Mutations in a minibinder against the CWC23 J domain

The target was the J domain of the pre-mRNA-splicing factor CWC23 from Kluyveromyces lactis.

Target sequence: DLYRILHIHVNDNEHLNSVTPTLINKQFRKLSLTLHPDKSNESDLNITRDRWDNLQSAYRILSEHKKEYDIWY

Starting binder sequence: SAEEARTRRLAAEYKVLMPQFRQAQANLQAAAEAAQANPERAEELEKVVEEKIATLLRIGDQRSDILGRVSRRSRRLFLRLISQ

Folding the sequences together gives this model.
Amino acid sequence: DLYRILHIHVNDNEHLNSVTPTLINKQFRKLSLTLHPDKSNESDLNITRDRWDNLQSAYRILSEHKKEYDIWY
Amino acid sequence: SAEEARTRRLAAEYKVLMPQFRQAQANLQAAAEAAQANPERAEELEKVVEEKIATLLRIGDQRSDILGRVSRRSRRLFLRLISQ
Repeated sequence: DLYRILHIHVNDNEHLNSVTPTLINKQFRKLSLTLHPDKSNESDLNITRDRWDNLQSAYRILSEHKKEYDIWY
Repeated sequence: SAEEARTRRLAAEYKVLMPQFRQAQANLQAAAEAAQANPERAEELEKVVEEKIATLLRIGDQRSDILGRVSRRSRRLFLRLISQ
């Protein structure tokens, strides 16, 4: 659930249509600023990489292909 | 060895990227704070926020690429090198 990755709670189709690019940008900004890329143990690097990959994928899909994604929501 | 030399190159690239990633985060934070503090300029300042997001995405892609290129056998060496 890409909305869950951005910490956006969606409870029905009307709310889905109200999710704006401004909100998507805001949540990406907030979550991306919590990443600390200078951690140096293997567990932290894997966790940070996985969080970044999930976060950027959610952002790019919801920013560029939201209409298509929402068909399957 | 060739594998060790490759790993040292990846670690060196990663260490160059770390301050760039942190600076991109700081630039994004500053742009977001400016937009929040100046709602009368929101259209202009949100565009700056989007530019800082794009920069962070480019640097994040480079970081992910480096991490994906580190072989499983070389992970311990890589981690040691980036900790120096």

All structures and effects described here were predicted by a structural model, and none was verified by measurement.

1. The first mutant carried I53->Y in binder helix 2, where the isoleucine lay against target N25, F28 and Y59. It scored far below the starting design, which remained the incumbent. The complex could not be modelled reliably, so the new contacts were unknown. Tyrosine may have been too bulky for a spot already bordered by aromatic rings.

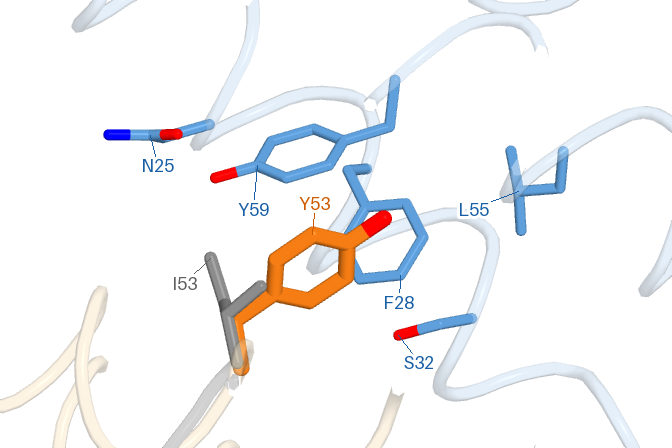
I53->Y overlaid on the earlier pose near target N25, F28 and Y59, with the old side chain gray, the new one orange and target residues blue. Here and below, any dashes link polar atoms that lie close in one sampled model; only those that persist from model to model count as bonds in the text.

2. L57->I and R63->K were made together in helix 2. Binder L57 nestled among target F28, W52, Q56 and Y59, while R63 touched target P37 and T48. The pair was predicted to weaken binding severely, and no trustworthy binding geometry emerged. Both swaps looked conservative, but isoleucine branches closer to the backbone than leucine, and lysine lacks arginine's flat guanidinium group. Either difference could have spoiled the fit.

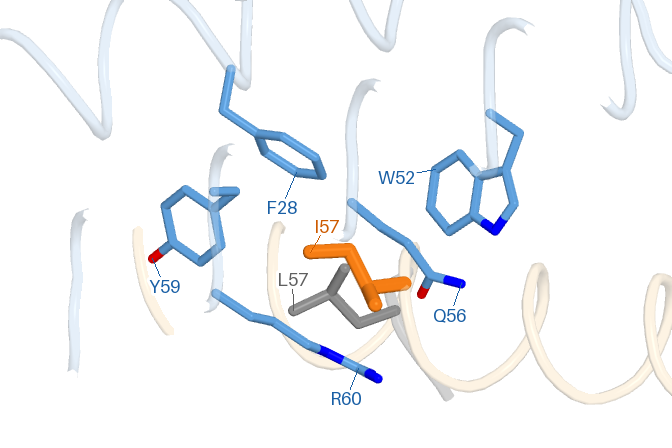
L57->I overlaid on the earlier pose, with target F28, W52, Q56 and Y59.

3. E46->K reversed the charge of a helix 2 residue that had no consistent contact with the target. The mutant scored far below the incumbent and could not be placed with confidence. No lost contact explained this, although extra positive charge may have been unwelcome near a target helix rich in lysine and arginine.

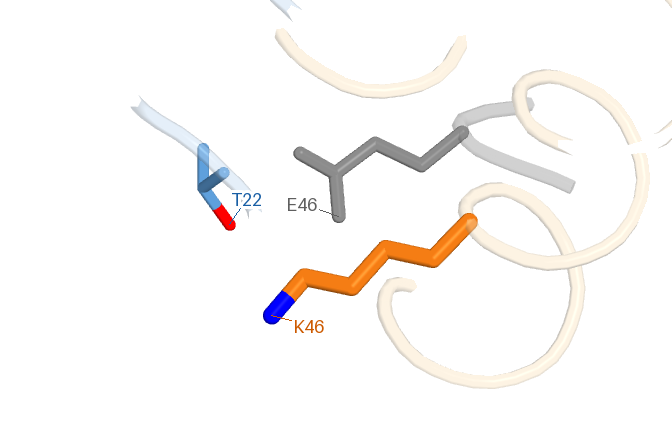
E46->K beside target T22.

4. This mutant combined F21->L in helix 1 with L57->F in helix 2. Binder F21 rested on target P37 and W52, and L57 met the same tryptophan along with target F28, Q56 and Y59. The mutations were expected to reduce affinity sharply, and the binding mode became uncertain. In effect a ring had moved from one helix to the other, which suggested that this patch needed the proper shape at each position as well as hydrophobicity.

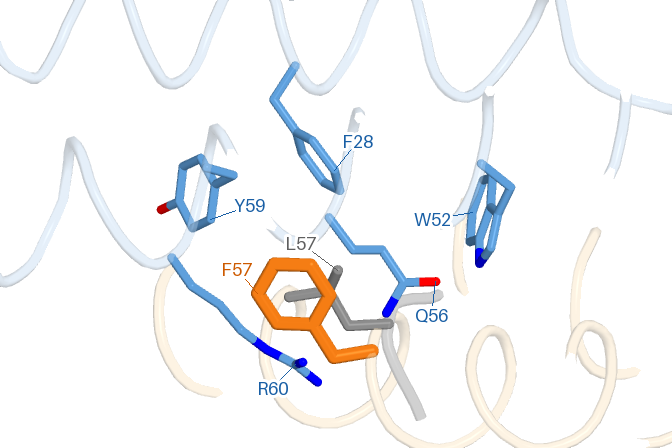
L57->F among target F28, W52, Q56 and Y59.

5. D61->W replaced a helix 2 aspartate that hydrogen-bonded to target Q56 and formed a salt bridge with target R60. It was predicted to weaken binding. There was no dependable structure to inspect, but a large indole was plausibly a poor substitute for a short side chain making polar contacts.

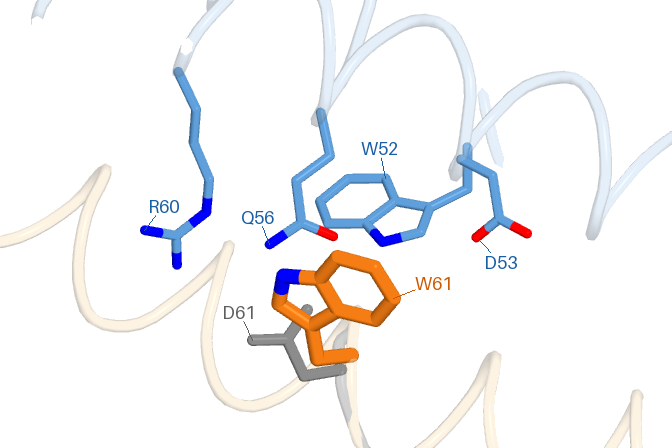
D61->W near target W52, D53, Q56 and R60.

6. S83->I, near the end of helix 3, removed a serine that hydrogen-bonded to target S40. The mutant scored far below the incumbent, with its position on the target unresolved. Isoleucine has no hydroxyl to offer and is bulkier, though the lost bond alone hardly explained so large a drop.

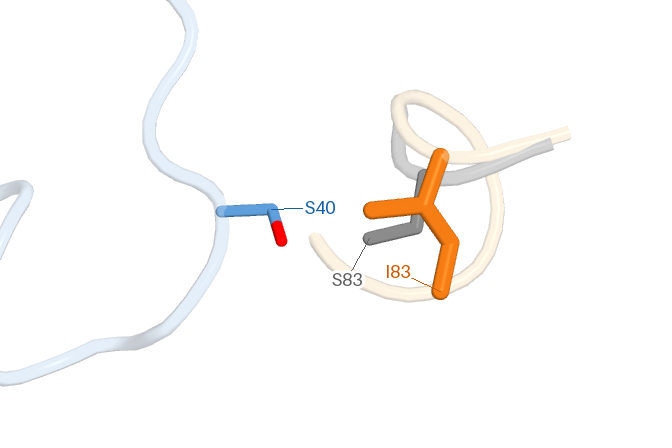
S83->I overlaid on the earlier pose, next to target S40.

7. L28->D put a negative charge in helix 1, where the leucine had leaned on target R29. It was expected to enhance affinity, and the mutant became the incumbent. The aspartate stayed against R29 and added a salt bridge to it, a likely source of the gain. The interface also shifted elsewhere: binder Y14 settled onto target P37, D61 hydrogen-bonded to target W52, and R63 took over from binder Q25 in bonding to the backbone of target L35. Binder Q29 and A32 eased away from target L33 and R29, respectively.

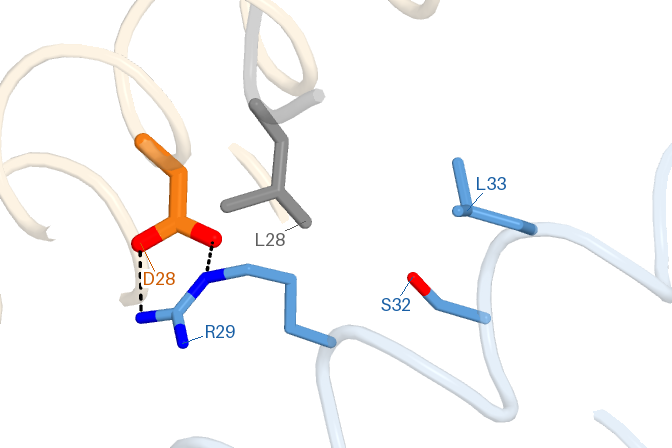
L28->D with target R29, S32 and L33.

8. D28->L was paired with G68->A in helix 2. Binder D28 held the salt bridge to target R29, while G68 only grazed target R49. The mutant scored far below the incumbent and gave no credible complex. Losing the salt bridge probably contributed, but the added methyl group at position 68 may also have crowded the interface, and the effects could not be separated.

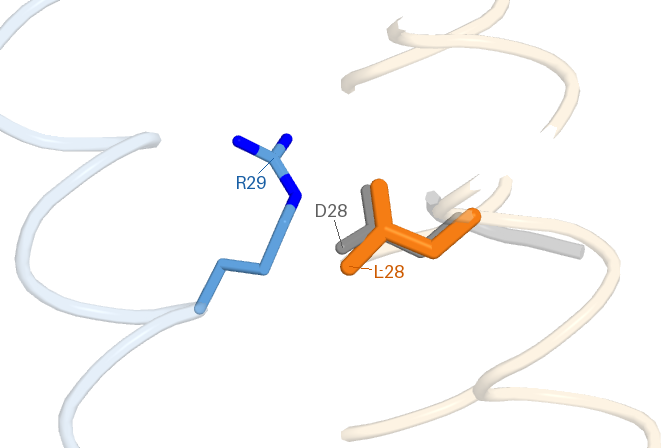
D28->L overlaid on the earlier pose, beside target R29.

9. R22->D and A32->W both fell in helix 1. Binder R22 lay against target H36 and formed a salt bridge with target D38, whereas A32 had only marginal contact with target R29. Together they were predicted to weaken binding greatly, leaving the docking uncertain. An aspartate facing D38 would be expected to turn attraction into repulsion, and tryptophan may not have fitted where alanine had been.

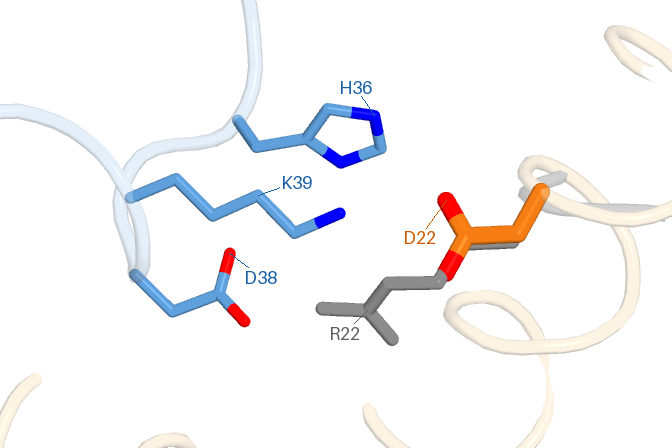
R22->D near target H36, D38 and K39.

10. D61->N in helix 2 came with R75->S in helix 3. Binder D61 hydrogen-bonded to target W52 and paired with target R60, while R75 paired with target D44 and touched target L45. This mutant scored above the incumbent and replaced it. N61 kept the bond to W52 and S75 still touched L45, but the salt bridges were gone. The contacts therefore did not explain the gain, and neither mutation could be credited alone. Exposed salt bridges often contribute little, because their charges are already well satisfied by water.

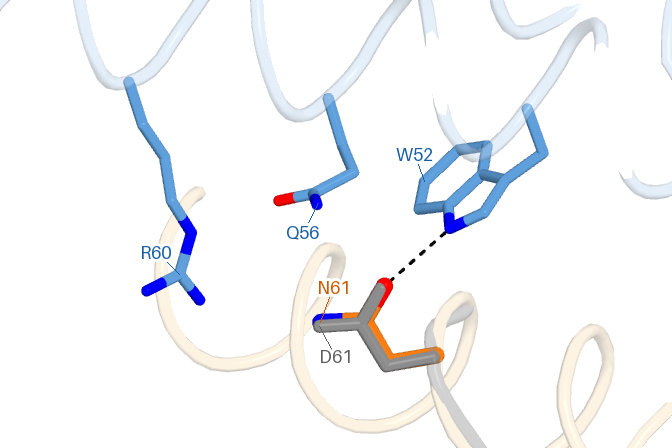
D61->N with target W52, Q56 and R60.

11. V49->E and R63->M were both in helix 2. Binder V49 brushed target N25 and R29, and R63 hydrogen-bonded to target H36 and the backbone of target L35. Predicted affinity was essentially unchanged, so the incumbent stayed. E49 gained a salt bridge to R29, while M63 lost the hydrogen bonds and scarcely reached H36. Binder S64 and I82 also picked up contacts with target W52 and P37, respectively. Gains and losses may have cancelled, or neither mutation mattered much.

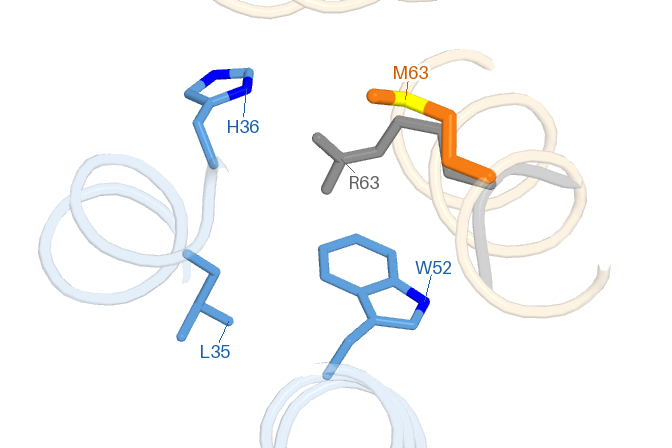
R63->M beside target L35, H36 and W52.

12. G68->R was combined with S75->R. Binder G68 sat just within reach of target R49, and S75 touched target L45. The pair was expected to reduce affinity substantially. R68 formed a salt bridge with target D53, but also pressed against the like-charged R49. R75 kept the L45 contact and hydrogen-bonded to target N46. Repulsion at position 68 was a reasonable suspect, although restoring R75 may also have undone part of the gain in mutant 10.

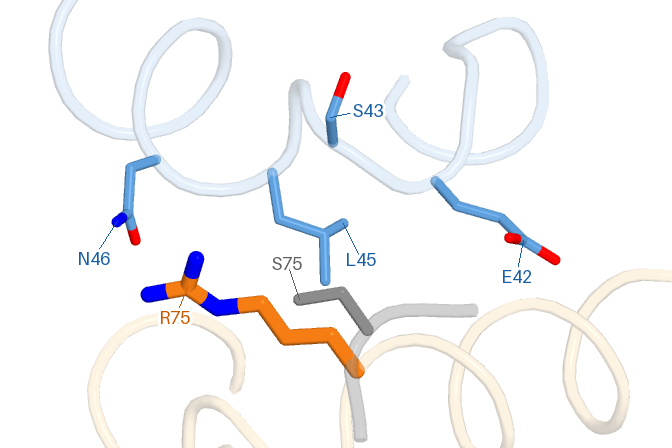
S75->R near target E42, S43, L45 and N46.

13. D28->L was tried again, now with A32->G one helical turn away. Binder D28 was salt-bridged to target R29, which A32 only skimmed. The combination was predicted to strengthen binding and became the incumbent. L28 lay against target F28 as well as R29, while G32 remained at the fringe. Binder F21 shifted from target H36 to P37, and Q25 engaged target L33 and the backbone of L35, although binder Y14 and L67 gave up some packing. Glycine may have let helix 1 settle so that leucine reached the aromatic ring. The contrast with mutants 7 and 8 suggested that the preference at position 28 depended on context, which here also included N61 and S75.

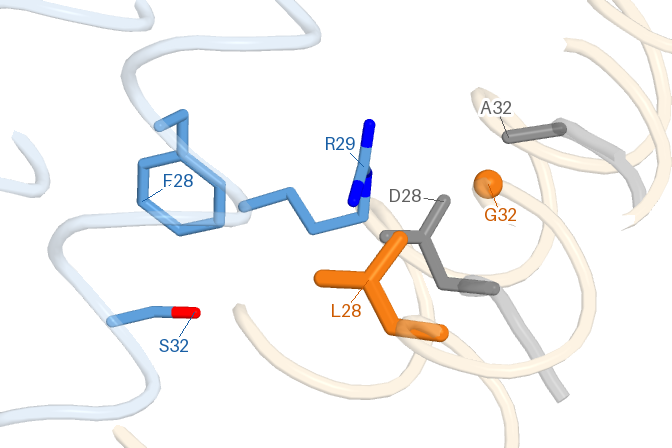
D28->L and A32->G with target F28, R29 and S32.

14. Q25->I in helix 1 and S64->W in helix 2 exchanged polar side chains for hydrophobic ones. Binder Q25 hydrogen-bonded to the backbone of target S32 and L35 and touched L33, while S64 bonded to target D53. The mutant scored far below the incumbent. I25 reached only target H36, and W64 spread across target P37, T48, R49 and W52. Binder G60 lost its backbone bond to W52, and L67 lost contact with T48 and R49. The new packing apparently could not repay the missing hydrogen bonds, and the tryptophan may have pushed its neighbours off the target.

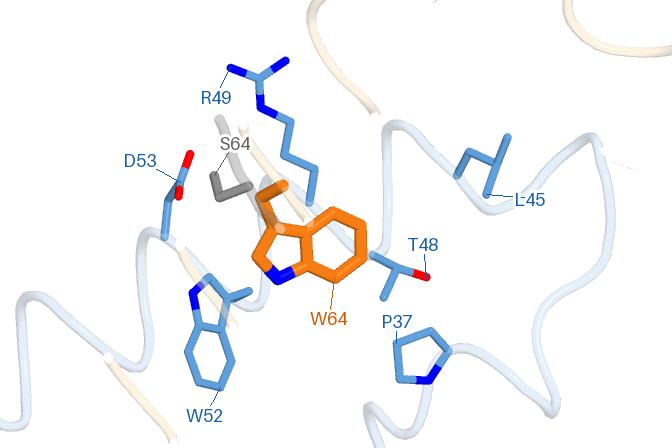
S64->W among target P37, T48, R49, W52 and D53.

15. L28->I in helix 1 was made with L56->M in helix 2. Both leucines touched target F28, and L28 also met target R29. The mutations were predicted to weaken binding markedly. I28 kept R29 but lost F28, whereas M56 held F28 and added target S32. Binder F21 slid from target P37 to H36, and Q25 traded its bond to the target L35 backbone for one to H36. This partly reversed the shift seen in mutant 13, suggesting that small changes in shape at either position could reseat helix 1.

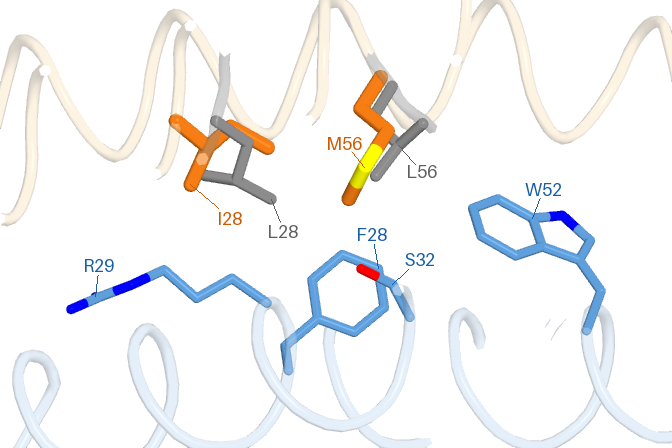
L28->I and L56->M with target F28, R29, S32 and W52.

16. F21->L was paired with L57->K. Binder F21 covered target P37 and W52, and L57 sat among target F28, W52, Q56 and Y59. The mutant scored far below the incumbent. L21 retained only P37 and K57 only Y59, so both had withdrawn from W52. Further away, binder L28 lost target F28, E46 lost target T22, and E50 lost its hydrogen bond to target N25. A smaller side chain and a charged one probably left the aromatic patch poorly covered, consistent with the sensitivity seen in mutants 2 and 4.

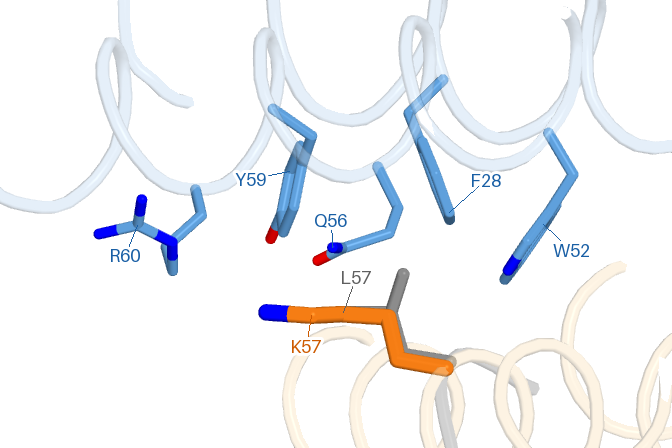
L57->K near target F28, W52, Q56 and Y59.

The best design overall was mutant 13, which scored far above the start and had a confidently modelled interface. It differed from the start by A32->G, D61->N and R75->S, since position 28 had returned to leucine.

Final binder sequence: SAEEARTRRLAAEYKVLMPQFRQAQANLQAAGEAAQANPERAEELEKVVEEKIATLLRIGNQRSDILGRVSRRSSRLFLRLISQ

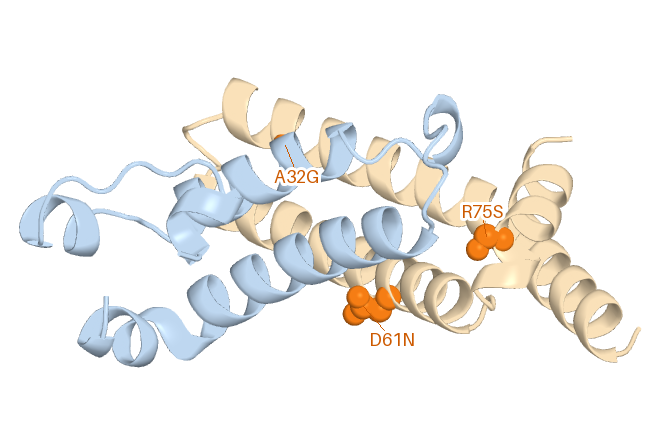
The final complex, with the target pale blue, the binder pale orange and the side chains that differ from the start shown as orange spheres.

The predictions favored a binder that covered target F28, P37, W52 and Y59 with closely fitted hydrophobic side chains: phenylalanine at binder position 21, isoleucine at 53, and leucine at 56 and 57. Position 28 could use aspartate to pair with target R29, but the best design had leucine there alongside G32. Around this core, the favored polar contacts were binder R22 with target D38, Q25 with the backbone of target S32 and L35, E50 with target N25, a small S64 with target D53, and both N61 and the G60 backbone with target W52. Salt bridges from binder positions 61 and 75 appeared dispensable.

The predictions disfavored tyrosine at binder position 53, tryptophan at 61, lysine at 46 and isoleucine at 83, each tested alone. Paired mutations gave less direct warnings against reshaping or charging the hydrophobic core, placing like charges beside target D38 or R49, replacing Q25 with a hydrophobic residue, and adding bulk at binder positions 32, 64 or 68.